Scientist: The target is the protein annotated Bacteriocin-protection, YdeI or OmpD-Associated, from Acetoanaerobium noterae.

Target sequence: MSKLIFRTNIININSWNIIHLPKAISNKLSSRGMLIIKARINNCIFEVELEPDGSGSHWFKVSDDFMDKIKANKNDEISIEFEETKWFKPQIPLDFIDSLEDENLLDAWDLLTTKAQWEWIRWIRFTKNEVTRQKRIKTACSMLQSGKKRPCCFDQTRCTQTHVCNSGVLLSK

Starting binder: NDEEEGYKALSFFMKQENMIASLMLNEEAKEEAKKKAKEEGKEIAKNSKLAQEYLEDFLEWLKEI

Predicted starting complex, target first:
Amino acid sequence: MSKLIFRTNIININSWNIIHLPKAISNKLSSRGMLIIKARINNCIFEVELEPDGSGSHWFKVSDDFMDKIKANKNDEISIEFEETKWFKPQIPLDFIDSLEDENLLDAWDLLTTKAQWEWIRWIRFTKNEVTRQKRIKTACSMLQSGKKRPCCFDQTRCTQTHVCNSGVLLSK
Amino acid sequence: NDEEEGYKALSFFMKQENMIASLMLNEEAKEEAKKKAKEEGKEIAKNSKLAQEYLEDFLEWLKEI
Repeated sequence: MSKLIFRTNIININSWNIIHLPKAISNKLSSRGMLIIKARINNCIFEVELEPDGSGSHWFKVSDDFMDKIKANKNDEISIEFEETKWFKPQIPLDFIDSLEDENLLDAWDLLTTKAQWEWIRWIRFTKNEVTRQKRIKTACSMLQSGKKRPCCFDQTRCTQTHVCNSGVLLSK
Repeated sequence: NDEEEGYKALSFFMKQENMIASLMLNEEAKEEAKKKAKEEGKEIAKNSKLAQEYLEDFLEWLKEI
């Protein structure tokens, strides 16, 4: 696995600190969909999901904790070194955990592959509407009860964090 | 059976979600795709209660796009 290096500024979108990959760097990746990367910035190392931007590249969030550790200034270019790494399981939102527990589906969920878990989470979050979100949680539980393991036909190349991708900020690049 | 018809309908609506979301920079194409998806979705959902529920969920999502 070869490491990739690029320089950019951190972008703030709706209170999130975002790093957007140049298309030339993104084109070297193994997938147009989500990936998990191990990144190094100023000798601080972390793992994070790399989300498609919906326009041929990728982005990732830099957590507030990591922002403090790297001591980056808002206007400074930073150097990012990264490589693709093994997938970690997604964090499950509390409302989804509650529904899985209520339906006795935690064991079925734990048996899913890591990628299948990410597909369900990303599909559920791909909406701004709380009513739609709750209906997607209900659908996921119903499908798991019937033995389905994936949300059929989920497009892995879609950006599913709508507050980032619908901002328009990443589309200008 | 109703579960299999529901699953087929869900698959159709997820493909429509993917396609419609890809058209965010082309308002005219997006609105035409939304109209076509509503028409086809109603036909697909005619014969299944579960499919009707998924149609309703899809129509709700369309309001935000």

Colleague: Every structure and binding outcome we discuss is a computational prediction, and none comes from an experiment.

Scientist: What does A21R+D57E do to the starting binder?

Colleague: Predicted binding is improved, and this variant becomes the parent. In binder helix 1, A21 rests against target F126 and R158. Arginine keeps the F126 contact and adds a hydrogen bond to its backbone, despite lying near the positive target R136. In helix 3, the longer E57 moves its salt bridge from target K135 to R136. Either substitution could account for the gain.

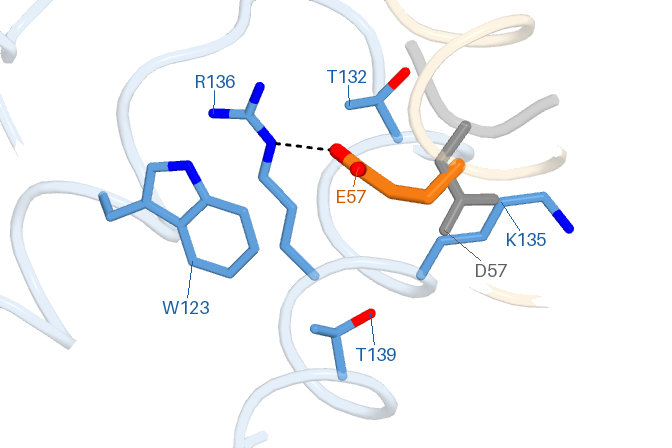
D57E beside target K135 and R136, with the old side chain gray, the new one orange and target residues blue. Only one of the repeated predictions is pictured each time, with dashes for its possible hydrogen bonds; the text follows the consensus of the predictions, so the two can differ.

Scientist: How about E3D+Y7E+E64S?

Colleague: Computed binding goes down sharply, with no reliable placement of the binder. In the parent's first helix, E3 touches target S146, and Y7 lies against target M143, K148 and C152. E64, in helix 3, hydrogen bonds to the target's T127 to N129 loop. Losing the aromatic ring or the glutamates' reach could each be costly.

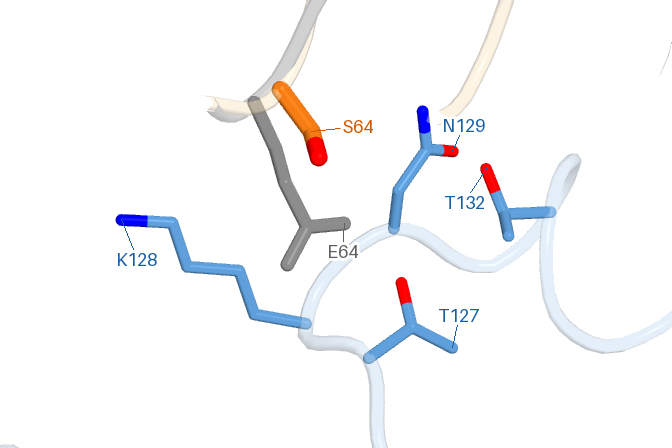
E64S overlaid on the parent's pose, near target T127, K128 and N129.

Scientist: What happens with F12M?

Colleague: It is predicted to be harmful. Neither side chain at this helix 1 position holds a steady contact with the target, yet binder E3 loses target S146, and binder Y54 loses target M143 and its hydrogen bond to S142. The effect seems indirect, perhaps arising from the binder's internal packing.

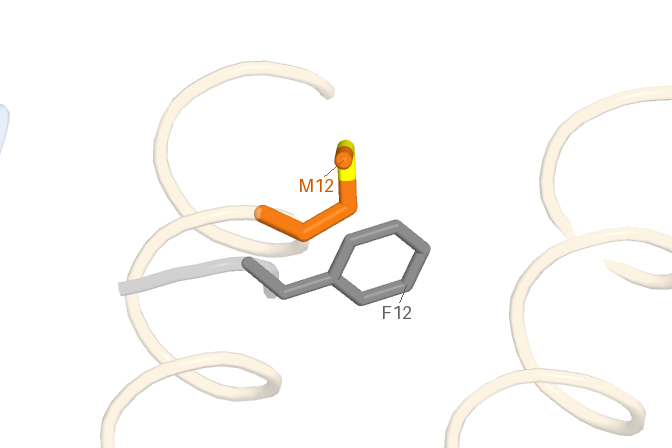
F12M, with no target residue close enough to draw.

Scientist: And N18R?

Colleague: On this parent, the predicted effect is strongly negative. N18, in helix 1, hydrogen bonds to the backbone of target C153, while the arginine variant finds no convincing bound arrangement. The longer, charged side chain may be hard to accommodate in this setting.

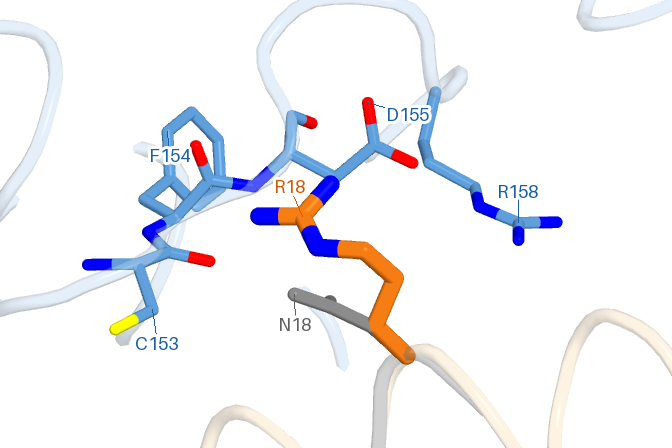
N18R overlaid on the parent's pose, near target C153, F154, D155 and R158.

Scientist: How does L50T+Y54W fare?

Colleague: Predicted binding is greatly reduced, and the binder's position becomes uncertain. Both sites are in helix 3. L50 only grazes target S142, whereas Y54 hydrogen bonds to it and sits against target T139 and M143. Tryptophan is bulkier and lacks the hydroxyl, and threonine is a poorer helix former than leucine, so either could be responsible.

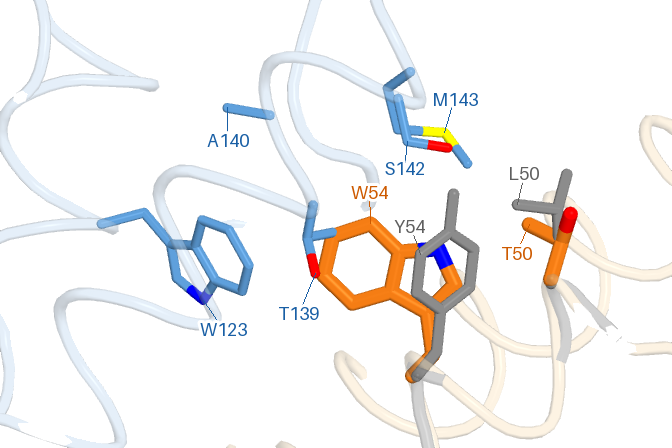
L50T+Y54W overlaid on the parent's pose, near target T139, S142 and M143.

Scientist: What comes of M14R+E60H?

Colleague: The pair is computed to be highly unfavorable, yielding no trustworthy complex. M14, in helix 1, nestles among target W123, P151, C152, C153 and F154, a largely nonpolar patch where a charge is probably unwelcome. The helix 3 substitution may also matter, since E60 hydrogen bonds to target N129 and touches V131, T132 and K135.

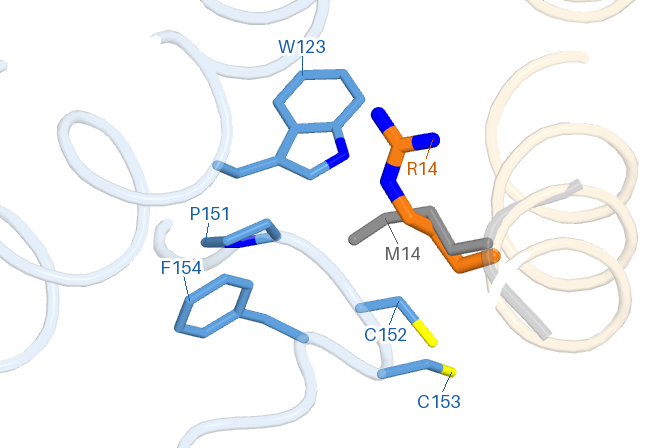
M14R overlaid on the parent's pose, among target W123, P151, C152 and F154.

Scientist: What about K15S?

Colleague: Computed binding goes up sharply, making this the new parent. K15, in helix 1, leans on target C153, while serine has no steady partner. The binder shifts: its M14 leaves target C153 and F154 and meets W120, and its E17 and N18 gain hydrogen bonds to target W123 and R122, respectively. Removing a long, positive side chain may let the helix settle better.

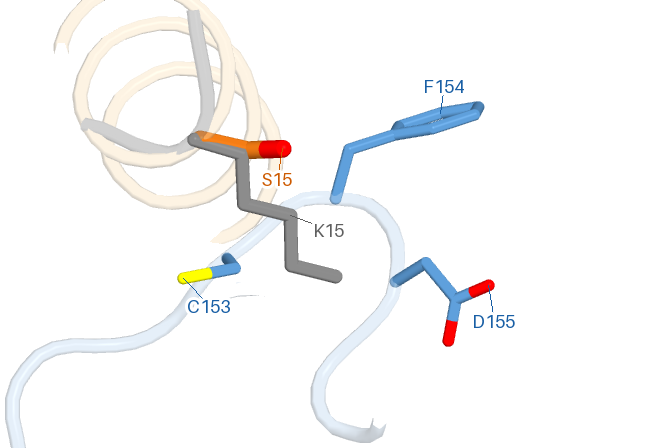
K15S near target C153, F154 and D155, with the old binder overlaid on the new pose.

Scientist: What is the effect of Y7E+N18E+K63E?

Colleague: It is predicted to be very harmful, and no dependable pose emerges. In the parent, Y7 covers target M143, K148 and C152, N18 bonds to target R122, and K63, in helix 3, just brushes target N14. Both variants containing Y7E do badly, which suggests the ring matters, but neither isolates it. The added negative charge could also contribute.

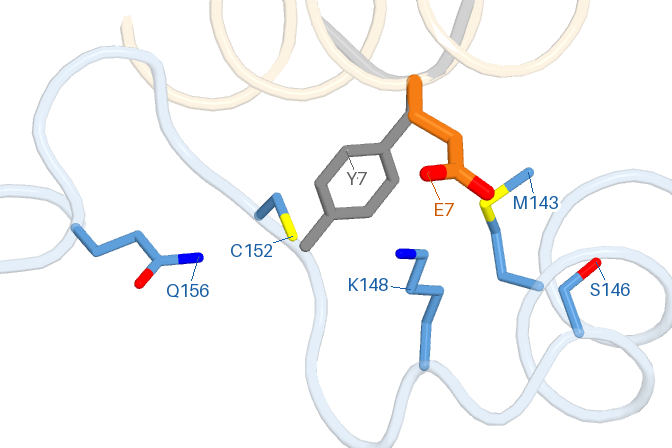
Y7E overlaid on the parent's pose, near target M143, K148 and C152.

Scientist: And E17Q?

Colleague: Predicted binding is much reduced, with no clear docking position. E17, in helix 1, hydrogen bonds to target W123 and forms a salt bridge with target R136. Glutamine has nearly the same shape and can still hydrogen bond, so the negative charge is probably what this site needs.

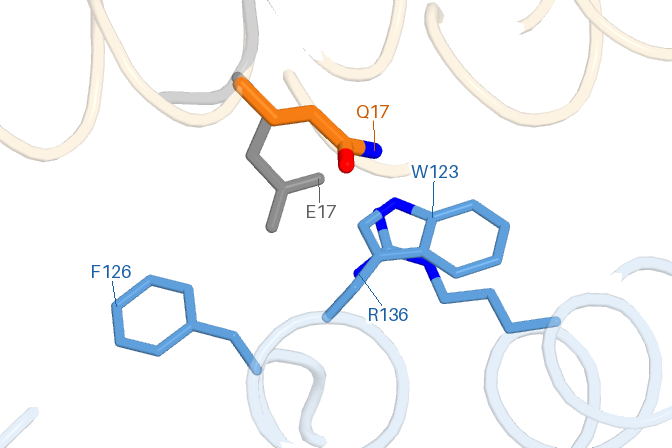
E17Q overlaid on the parent's pose, near target W123, F126 and R136.

Scientist: How does Q16I turn out?

Colleague: Predicted binding is essentially unchanged, so the parent stays. Q16, in helix 1, has no lasting target contact, while isoleucine reaches the nonpolar target V169 and L170. Losses elsewhere may offset that: binder S22 gives up a backbone hydrogen bond with target G54, and binder L25 leaves target I13.

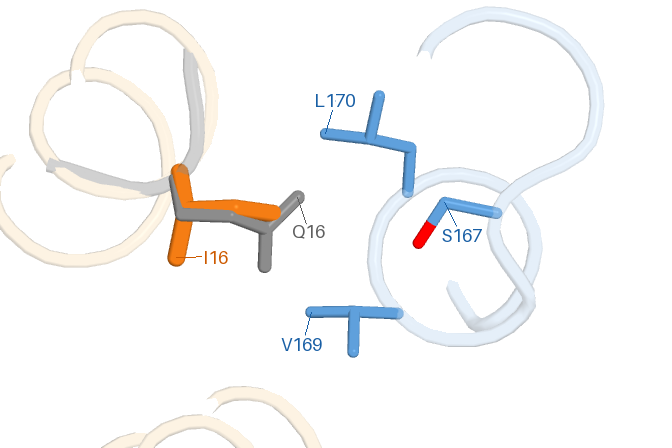
Q16I beside target S167, V169 and L170.

Scientist: What does F12M+N18R give?

Colleague: A strongly negative predicted effect, and the binder cannot be placed with confidence. F12 has no steady target partner, but replacing N18 puts arginine where the parent hydrogen bonds to target R122, so charge repulsion is possible in this pose. Each substitution is also unfavorable alone in the predictions for the previous parent.

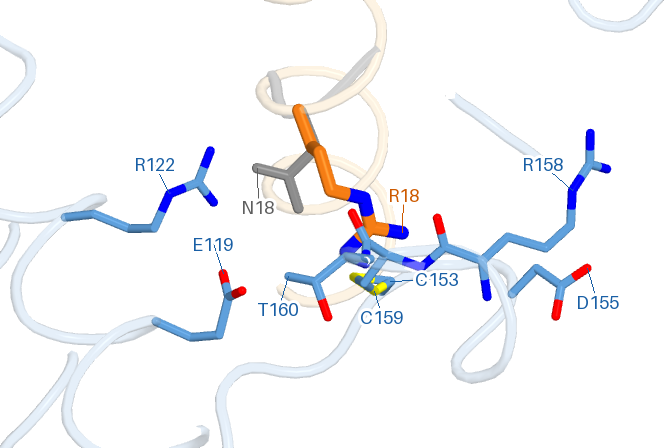
N18R overlaid on the parent's pose, near target E119, R122, C153 and R158.

Scientist: How about L25S?

Colleague: Computed binding goes down steeply, leaving no credible pose. L25 sits in the loop after helix 1 and contacts I13, H20 and W59 on the target's strands. Serine is probably too small and polar to cover that surface.

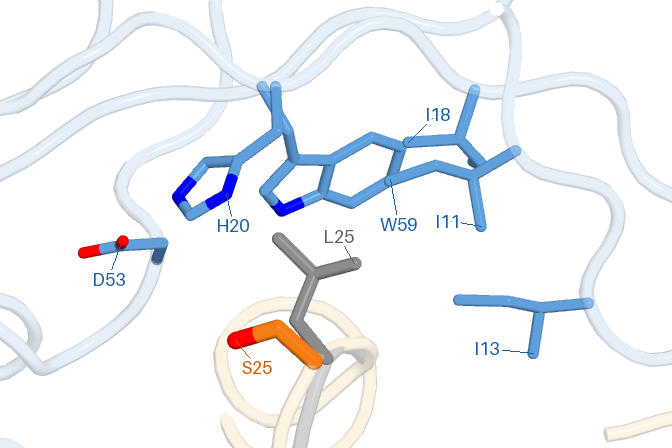
L25S overlaid on the parent's pose, near target I13, H20 and W59.

Scientist: And E27P?

Colleague: It is computed to be very unfavorable. Neither residue at this helix 2 position steadily touches the target, but the pose moves. Binder L25 loses target W59, and binder E64 loses a backbone hydrogen bond to target W16. Proline restricts the backbone and may distort the neighboring loop.

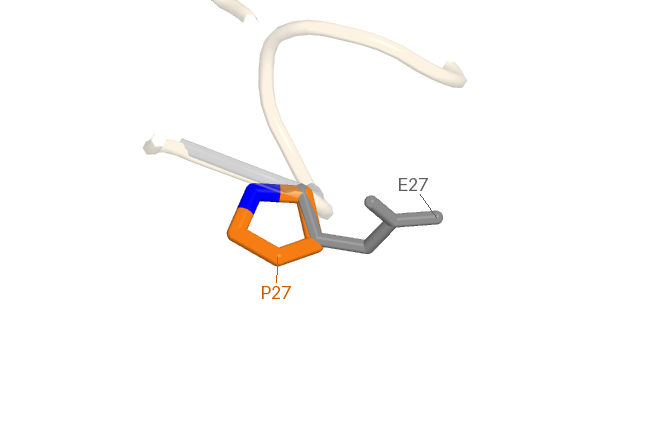
E27P with the old binder overlaid on the new pose, and no target residue near enough to draw.

Scientist: What happens with L25Y?

Colleague: Predicted binding is greatly reduced, and the bound arrangement is unresolved. Tyrosine may be too large or rigid for leucine's place against target I13, H20 and W59. Together with the serine variant, this suggests a preference for a medium-sized aliphatic side chain.

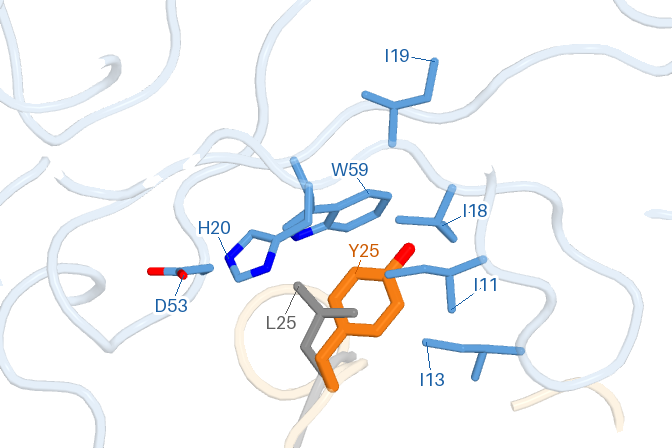
L25Y overlaid on the parent's pose, near target I13, I18, H20 and W59.

Scientist: What about S11M?

Colleague: It is predicted to be harmless but brings no clear gain, so it is not kept. Serine and methionine both touch target C152 from helix 1, and the extra length finds no new partner. Elsewhere, binder I65 picks up target W16 while binder L25 loses target I13.

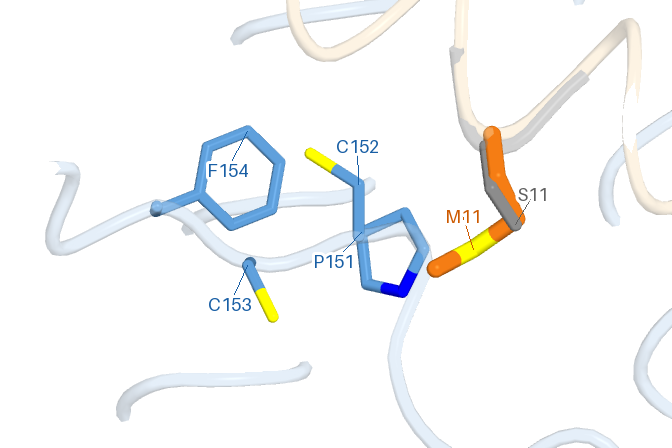
S11M beside target P151, C152, C153 and F154.

Scientist: How does F12M+N18R+E27P fare?

Colleague: The predicted effect is large and negative. The binder shifts, none of the new side chains holds a target contact, and position 18 loses its hydrogen bond to target R122. Binder Y7, M14 and R21 also lose contacts with target K148, W120 and W59, respectively. The damage cannot be assigned to one substitution.

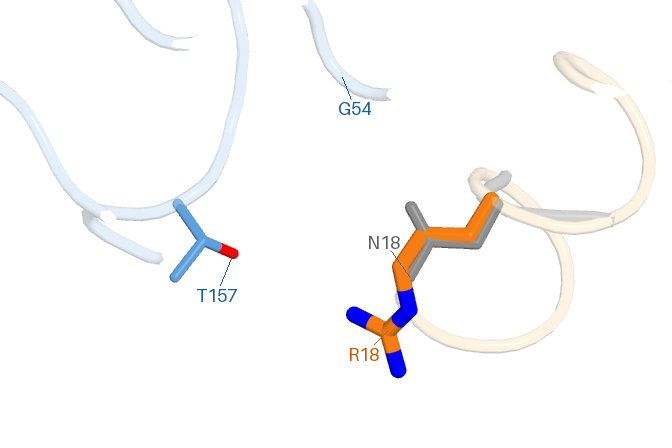
N18R with target G54 and T157, the old binder overlaid on the new pose.

Scientist: And W61Y?

Colleague: That is predicted to be very harmful, with no well-defined pose. W61, in helix 3, hydrogen bonds to the backbone of target F126 and lies against F126, T127 and R136. Tyrosine is aromatic too, but its smaller ring and differently placed donor probably cannot do both jobs.

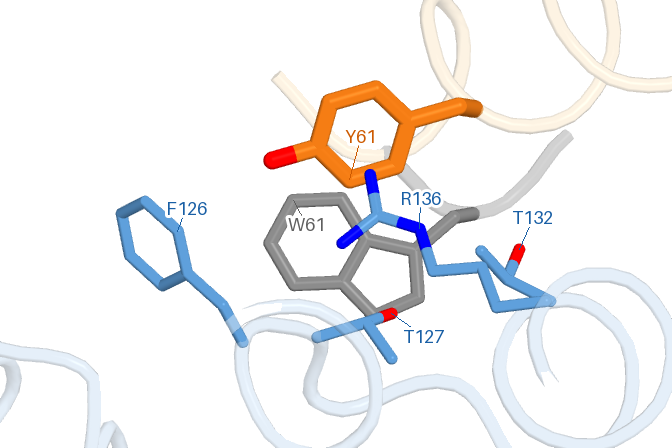
W61Y beside target F126, T127, T132 and R136.

Scientist: What comes of Q16I+N18R+I44F?

Colleague: Predicted binding is improved, and all three are kept. I16 again meets target V169 and L170. Position 18 trades its hydrogen bond to target R122 for a salt bridge with E119, a hydrogen bond to the C153 backbone and contact with F154. In helix 2, F44 reaches target H163, where isoleucine has no steady contact, and binder K36 and E40 engage the target's S167 to V169 stretch.

Q16I alone is neutral and the other N18R variants do badly, so context matters. I16 and F44 may steady an arrangement that suits arginine, but no substitution can take sole credit.

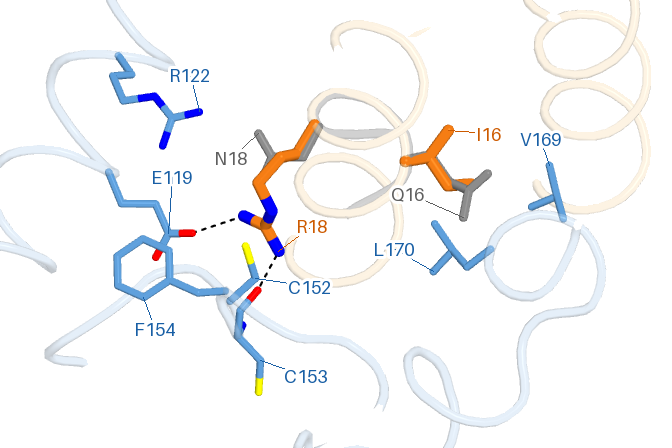
Q16I+N18R beside target E119, R122, C153, F154, V169 and L170.

Scientist: Which design is best overall?

Colleague: That variant, which carries K15S+Q16I+N18R+A21R+I44F+D57E. Its predicted binding is greatly improved over the start, and its interface is modelled with confidence.

Final binder: NDEEEGYKALSFFMSIERMIRSLMLNEEAKEEAKKKAKEEGKEFAKNSKLAQEYLEEFLEWLKEI

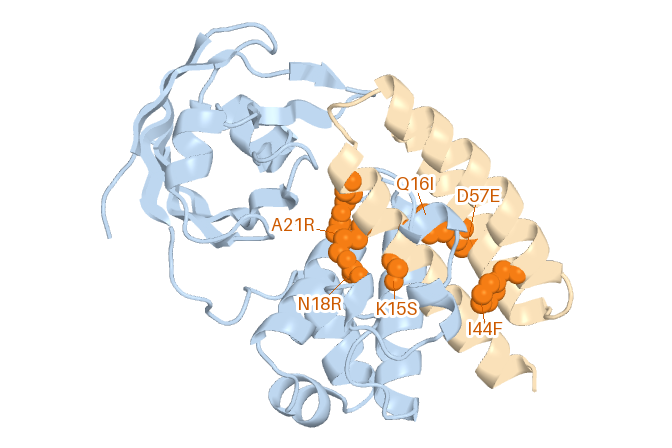
The whole final complex, target pale blue and binder pale orange, with side chains that differ from the start as orange spheres.

Scientist: So what does this target want from a binder?

Colleague: The predictions favor a negative charge at binder position 17 for target W123 and R136, leucine at 25 for target H20 and W59, and tryptophan at 61 for target F126. Single substitutions support each of these. Binder Y7, M14 and Y54 appear to supply nonpolar packing, and E64 hydrogen bonds, though that evidence comes from combined substitutions.

They also favor serine over lysine at binder position 15, R21 together with E57, and R18 when accompanied by the hydrophobic I16 and F44. They argue against neutralizing 17, putting serine or tyrosine at 25, shrinking the ring at 61 and, less certainly, placing charges at 7 or 14. F12M and E27P are disfavored too, so a binder residue without a steady target contact is not necessarily free to change.